# Designing a helical minibinder against a Tox-ART-HYD1 domain-containing protein

The site presents a mixed chemical problem: acidic side chains lie among aromatic and aliphatic ones, so a binder must cover nonpolar surface while accommodating the charges beside it. The target is a Tox-ART-HYD1 domain-containing protein from Caenogastropoda, possibly a single domain of it, and the binder has 86 residues. All structures and binding effects here are computed, not measured in a laboratory.

Target sequence: MWNSFAFSYVDFYHYTSERAIDAIIESGYINESQSGGPDAFYGTGVYGTSLPPSSGKRQIANNNWKEGWRRREKAGRVDYVIKLRIPSSRVKEVRTSNHQLYLHQGRIRLDDYPWEVLEV

Starting binder: MSEVERRAEERQRKFRQAGASQRRALLRGLQRKLAELEASGPGDPEARAARRRELEAEHREALERMRRYLERKLRQIQEEAEEELR

Backbone model:
């Protein structure tokens, strides 16, 4: 016997700068952060969070980076967000006492998901 | 047409294409949410109607935000190209 399974979705918020948003829209992809780089503490993938823009820039930056989050906020790295609805099976959640992150393995193709751009 | 102008037109085309794709995805998302609302069990008809209006309003607001964002970007691309040609 088979079952119909309801898919669950997460609101995946990818925060970045205005210039990076432009590049993402022009390419149609959000590229992975590579393991060993400054933005990929939990491995290679596209990083996001469940924190919506109403959380405020400081809270979002502090959540998204272990070190240098004030510098990244000041540099505009949380000024814009692409919000996507992504099936929960496509993301890994990483939750610590100080962080809530989603990790999508593989670049994200915008055409695959409902998405919108928001200013923070 | 100059190389600067050609690149600007290509960038604008990509933003328009992305906007069209996003609008289709948002509409499919709204249709799914409305279908789920219709399939929910019996409940307060007024509450269900209010939820439908809320979903439709959220959809319209998302479309308007993206329209304003896209319009701003298309203008920015044009202005940057004009500056580069000076």
């Amino acid at each position: 016997m088979w079952n119909s399974f309801a898919f669950s979705y997460v609101d995946f918020y990818h925060y970045t700068s205005e210039r990076a948003i432009d590049a993402i829209i022009e390419s149609g992809y959000i590229n992975e952060s590579q393991s060993g780089g400054p933005d990929a503490f939990y491995g290679t993938g596209v990083y996001g969070t469940s924190l919506p823009p109403s959380s405020g820039k400081r809270q979002i930056a502090n959540n998204n980076w272990k070190e240098g989050w004030r510098r990244r906020e000041k540099a505009g790295r949380v000024d814009y967000v692409i919000k996507l609805r992504i099936p929960s099976s496509r993301v890994k959640e990483v939750r610590t006492s100080n962080h809530q992150l989603y990790l999508h393995q593989g670049r994200i193709r915008l055409d695959d998901y409902p998405w919108e751009v928001l200013e923070v | 047409m100059s190389e600067v102008e050609r690149r600007a037109e290509e960038r604008q085309r990509k933003f328009r294409q992305a906007g069209a794709s996003q609008r289709r995805a948002l509409l499919r998302g709204l249709q799914r949410k409305l279908a789920e609302l219709e399939a929910s069990g019996p409940g307060d008809p007024e509450a269900r109607a209010a939820r439908r209006r809320e979903l439709e309003a959220e959809h319209r607001e998302a479309l308007e935000r993206m329209r304003r964002y896209l319009e701003r970007k298309l203008r920015q691309i044009q202005e940057e190209a004009e500056e580069e040609l000076r």

At the outset, two binder helices face the target's helical stretch from Glu18 to Glu26 and its segment from Asp111 to Glu119. Every substitution is made in the binder and compared with the working design, the best so far.

## Design 1: Gln22Val

Gln22Val gives a predicted loss in binding relative to the working design. Gln22, on helix 1, lies against target Trp115 and hydrogen-bonds to its backbone. Valine keeps the nonpolar contact but cannot make that bond, which may explain the loss. Binder Ala18 also leaves Trp115, while binder Tyr69 gains contact with target Tyr80.

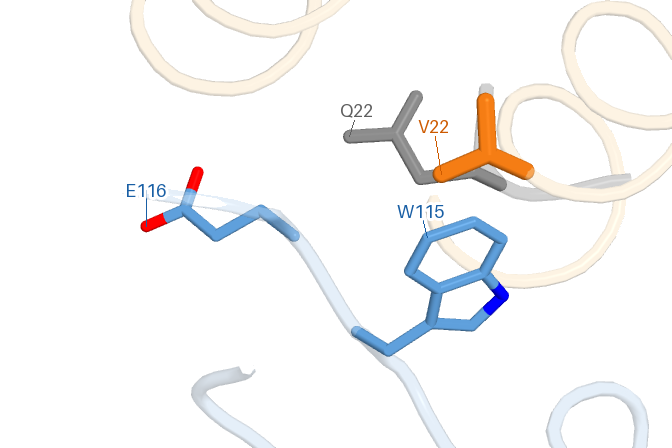
Gln22Val beside target Trp115 and Glu116, with the old side chain in gray, the new one in orange and target residues in blue. These views use one predicted model apiece and draw its polar contacts as dashes; the text counts only contacts that most of the models share.

## Design 2: Leu55Tyr

Leu55Tyr makes a better predicted binder and is carried forward. Neither side chain at this helix 2 position touches the target consistently. Binder Arg32 gains a hydrogen bond to target Tyr9, but the contacts do not show why, so any benefit is presumably indirect.

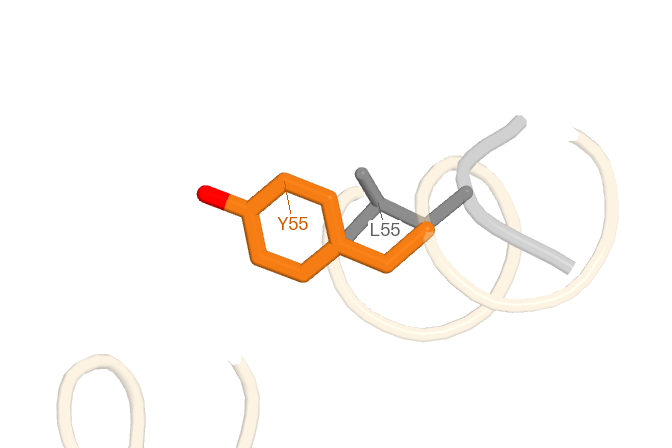
Leu55Tyr, with no target residue near enough to draw.

## Design 3: Arg32Asn

Arg32Asn is binding-neutral in the model, and Arg32 stays. The shorter asparagine, on helix 1, gives up both the hydrogen bond and the packing with target Tyr9. That interaction therefore seems dispensable, and is an unlikely explanation for the gain from Tyr55.

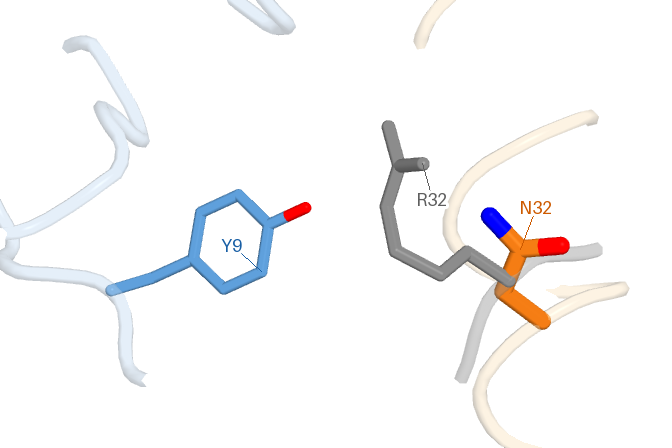
Arg32Asn beside target Tyr9.

## Design 4: Arg65Gln

With Arg65Gln, affinity is expected to fall sharply. Arg65, on helix 2, forms a salt bridge with target Glu116 and rests against target Leu118. Glutamine is shorter and uncharged, and the variant cannot be placed reliably on the target. Arginine's charge and reach may both matter.

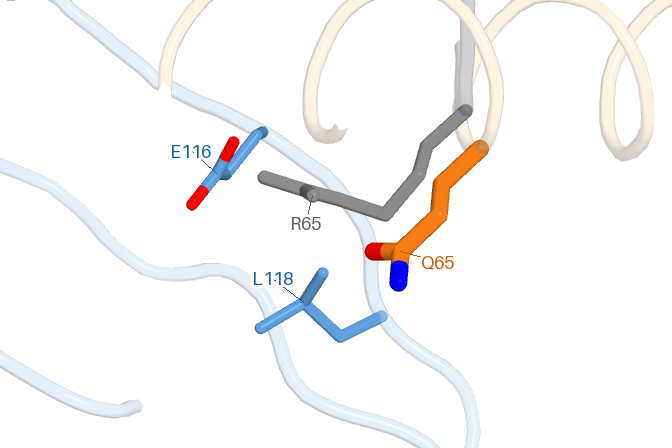
Arg65Gln beside target Glu116 and Leu118.

## Design 5: Phe15Met/Arg65Glu

Phe15Met/Arg65Glu gives a large predicted loss. Phe15, on helix 1, covers target Asp22, Ile25 and Glu26, while glutamate at binder position 65 would face target Glu116 with a like charge. No dependable binding arrangement emerges. Charge reversal is a plausible cause, but the methionine's share is unknown.

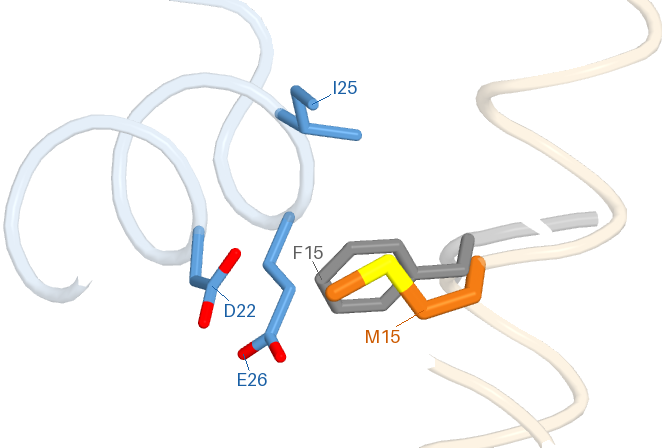
Phe15Met beside target Asp22, Ile25 and Glu26.

## Design 6: Lys14Arg/Lys73Asn

Lys14Arg/Lys73Asn makes a much poorer predicted binder. Lys14, on helix 1, touches target Glu26, and Lys73, on helix 2, forms salt bridges with target Glu18 and Asp22. Arginine preserves a positive charge, whereas asparagine removes one facing an acidic patch. The latter looks more disruptive, but neither is tested alone and the variant's placement is uncertain.

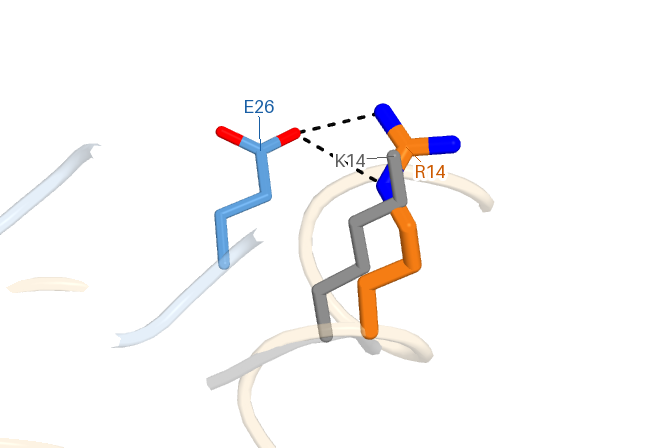
Lys14Arg beside target Glu26.

## Design 7: Ser21Glu/Arg28His

Ser21Glu/Arg28His strongly hinders modelled binding. Both original helix 1 residues hydrogen-bond to target Asp111, Arg28 through the target's backbone. The pair adds negative charge and removes positive charge near this aspartate, which could be why no convincing complex is found.

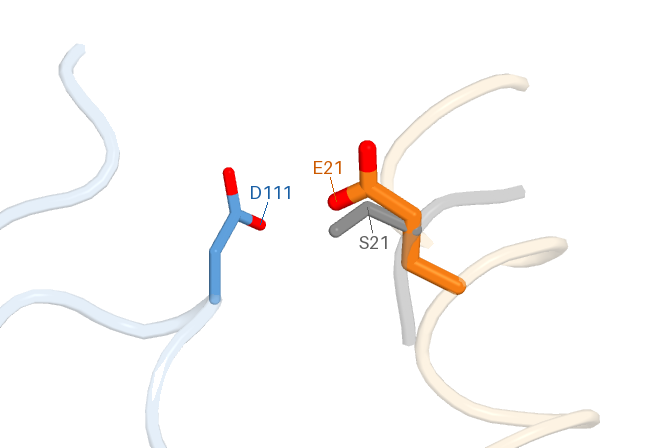
Ser21Glu beside target Asp111.

## Design 8: Gln22Met

With Gln22Met, predicted affinity decreases. Methionine touches target Trp115 and Glu116 but, like valine, lacks the hydrogen bond to the Trp115 backbone. Binder Met66 also loses contact with Trp115. A flexible nonpolar chain apparently does not compensate for the missing amide.

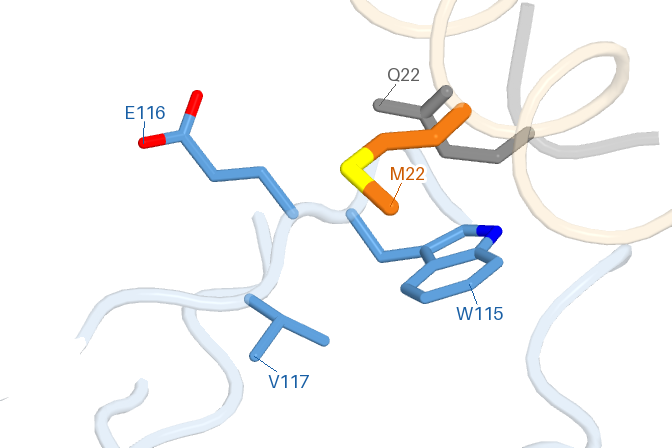
Gln22Met beside target Trp115, Glu116 and Val117.

## Design 9: Ala25Leu

Ala25Leu gives a predicted gain and joins the working design. Ala25, on helix 1, only grazes target loop residues Tyr113 and Pro114. Leucine reaches farther and settles against target Asp111 and Tyr113, probably filling space that the methyl group leaves open.

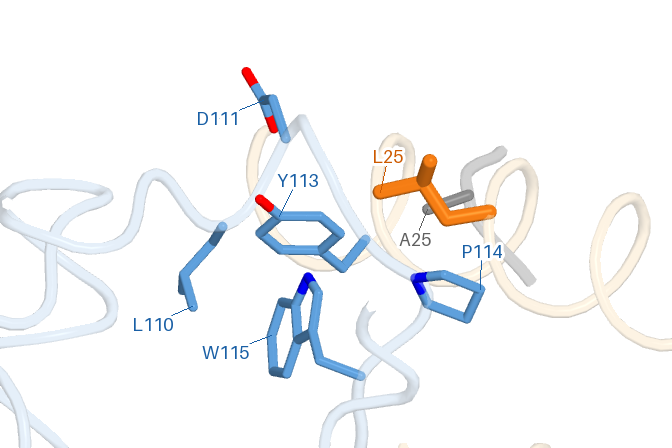
Ala25Leu beside target Leu110, Asp111, Tyr113, Pro114 and Trp115.

## Design 10: Tyr69Ala

Tyr69Ala makes a far poorer binder in the computation. Tyr69, on helix 2, lies across target Ile25 and Val117, linking a helix and a strand. Alanine cannot span that hydrophobic patch, a likely reason the variant has no well-defined position on the target.

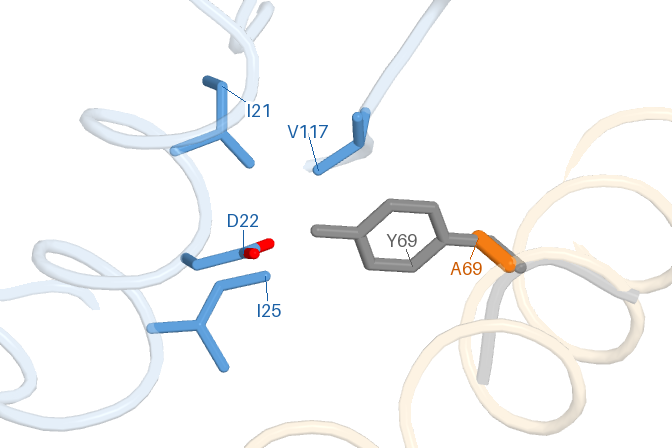
Tyr69Ala, laid onto the earlier design's pose, beside target Ile21, Asp22, Ile25 and Val117.

## Design 11: Arg65Ile

Arg65Ile hinders predicted binding. Isoleucine loses the salt bridge to target Glu116 and only brushes target Val117 and Leu118. The penalty is smaller than with glutamine, perhaps because a nonpolar chain suits those neighbours, but every replacement tried here removes the positive charge and fares worse.

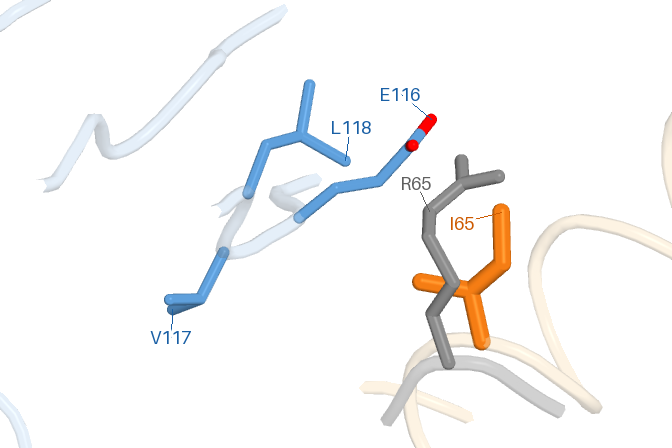
Arg65Ile beside target Glu116, Val117 and Leu118.

## Design 12: Arg11Gly

With Arg11Gly, affinity will probably drop steeply. Arg11, on helix 1, lies against target Glu26 and forms a salt bridge with it. Glycine makes no lasting contact and may also loosen the helix. A new contact between binder Leu25 and target Pro114 evidently does not compensate.

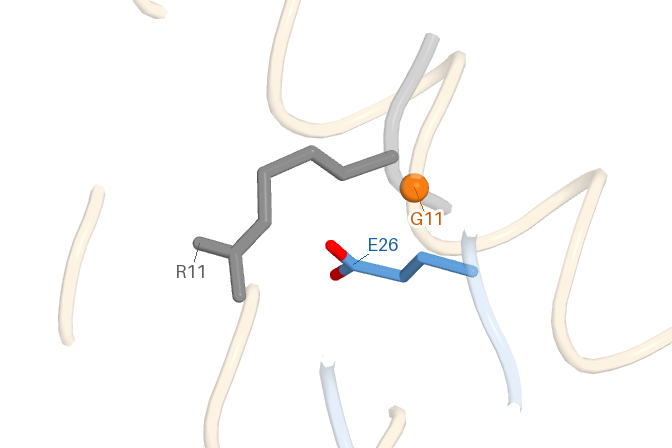
Arg11Gly beside target Glu26.

## Design 13: Arg11Asn/Ala18Leu

Arg11Asn/Ala18Leu gives a large predicted loss. Asparagine cannot preserve the salt bridge to target Glu26, and leucine adds bulk on helix 1 where Ala18 already meets target Trp115. Lost charge, crowding or both could be responsible, and the modelled complex is too uncertain to distinguish them.

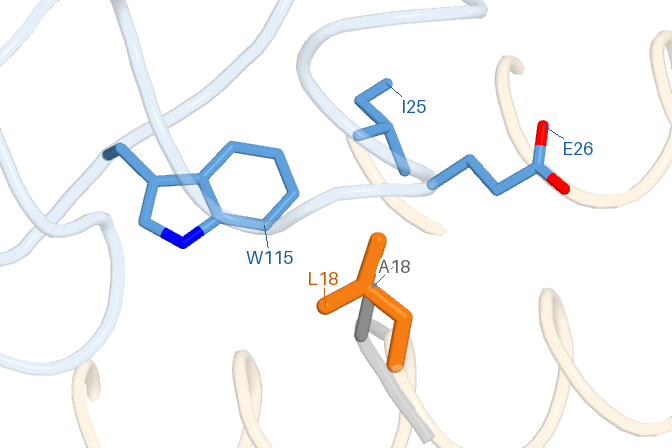
Ala18Leu beside target Ile25, Glu26 and Trp115.

## Design 14: Leu25Tyr

Leu25Tyr makes a much weaker predicted binder. Tyrosine hydrogen-bonds to the backbone of target Asp111 and touches target Tyr113 and Pro114. However, binder Ser21 loses its hydrogen bond to Asp111, and binder Lys14 and Met66 lose contact with target Glu26 and Trp115, respectively. The larger ring may shift the binder, suggesting that this position suits moderate bulk.

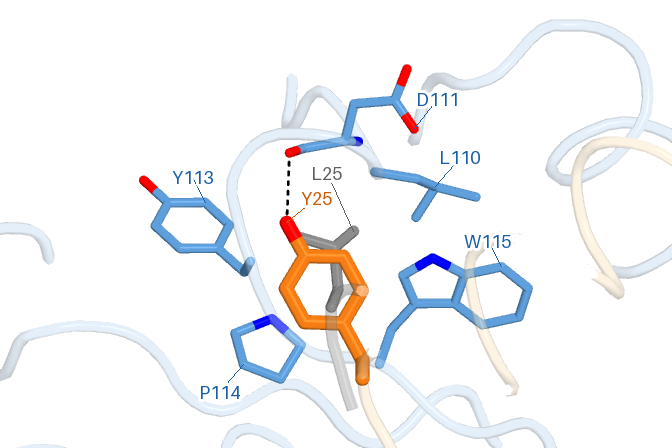
Leu25Tyr beside target Leu110, Asp111, Tyr113, Pro114 and Trp115.

## Design 15: Ser21Lys/Lys73Asn

Ser21Lys/Lys73Asn greatly hinders computed binding, leaving no trustworthy pose. Lysine might complement target Asp111, but it replaces a compact hydrogen-bonding serine, while Asn73 cannot form salt bridges with target Glu18 and Asp22. Each substitution echoes an earlier costly pair at the same position, so neither can be singled out.

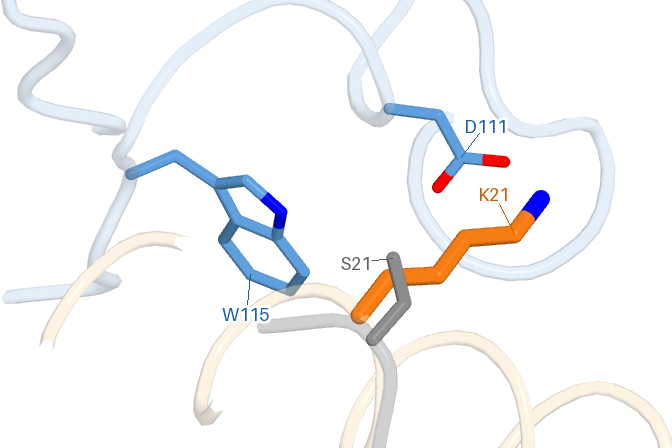
Ser21Lys, laid onto the earlier design's pose, beside target Asp111 and Trp115.

## Design 16: Gln22Tyr/Arg32Tyr

With Gln22Tyr/Arg32Tyr, affinity is expected to stay put, and the pair is not adopted. Tyr22 lies against target Trp115 without the backbone hydrogen bond, and Tyr32 loses touch with target Tyr9. Binder Leu25 shifts from target Asp111 toward Asp112 and Pro114. The hydrogen bond is thus not indispensable: aromatic packing may offset it where valine and methionine do not, though the second substitution clouds this inference.

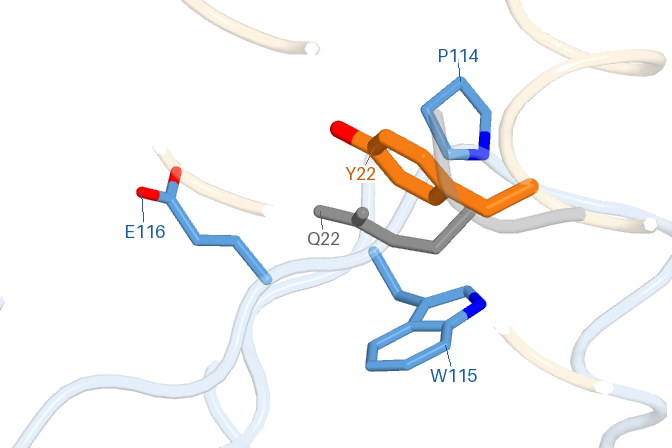
Gln22Tyr beside target Pro114, Trp115 and Glu116.

## Design 17: Phe15His/Lys33Gln

Phe15His/Lys33Gln gives a predicted gain, and both are kept. His15 retains contact with target Ile25 and Glu26, gives up target Asp22 and adds a hydrogen bond to Glu26. A polar ring plausibly suits this partly acidic surface. Also on helix 1, Gln33 drops lysine's marginal contact with target Arg85, possibly easing repulsion. The two contributions cannot be separated.

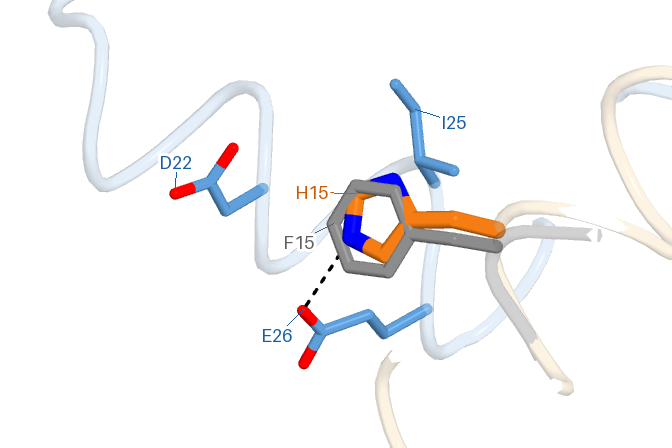
Phe15His beside target Asp22, Ile25 and Glu26.

## The resulting binder

The best design combines Phe15His/Ala25Leu/Lys33Gln/Leu55Tyr. It is predicted to bind far better than the starting binder, with a confidently modelled interface.

Final sequence: MSEVERRAEERQRKHRQAGASQRRLLLRGLQRQLAELEASGPGDPEARAARRREYEAEHREALERMRRYLERKLRQIQEEAEEELR

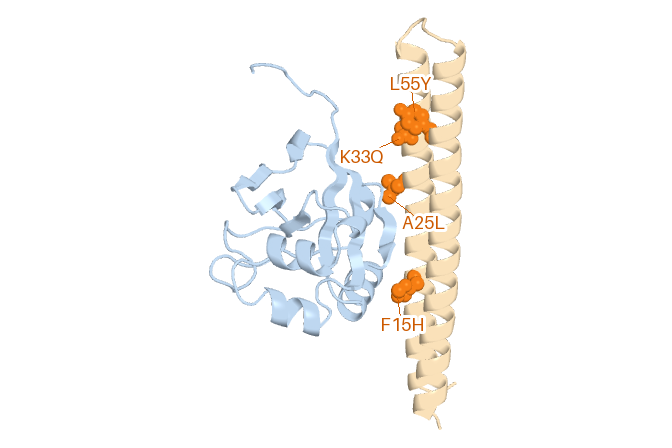
The final complex, with the target in pale blue, the binder in pale orange and side chains that differ from the start as orange spheres.

## What this target wants

The predictions favor long, positive side chains facing the target's acids: binder Arg11 at Asp22 and Glu26, and binder Arg65 at Glu116. Binder Lys73 at target Glu18 and Asp22 probably belongs with them, although it is changed only in pairs.

Nonpolar contact is favored from a large ring at binder position 69, over target Val117, and a medium aliphatic chain at position 25, beside target Tyr113. Among polar contacts, the models support binder Gln22 at the backbone of target Trp115 and, less directly, binder Ser21 at target Asp111 and His15 at target Glu26. Binder position 32 appears tolerant, and Tyr55 helps without a steady contact of its own.

The predictions argue against removing the positive charges at binder positions 11 and 65, truncating Tyr69, enlarging Leu25 to tyrosine, or replacing Gln22 with valine or methionine.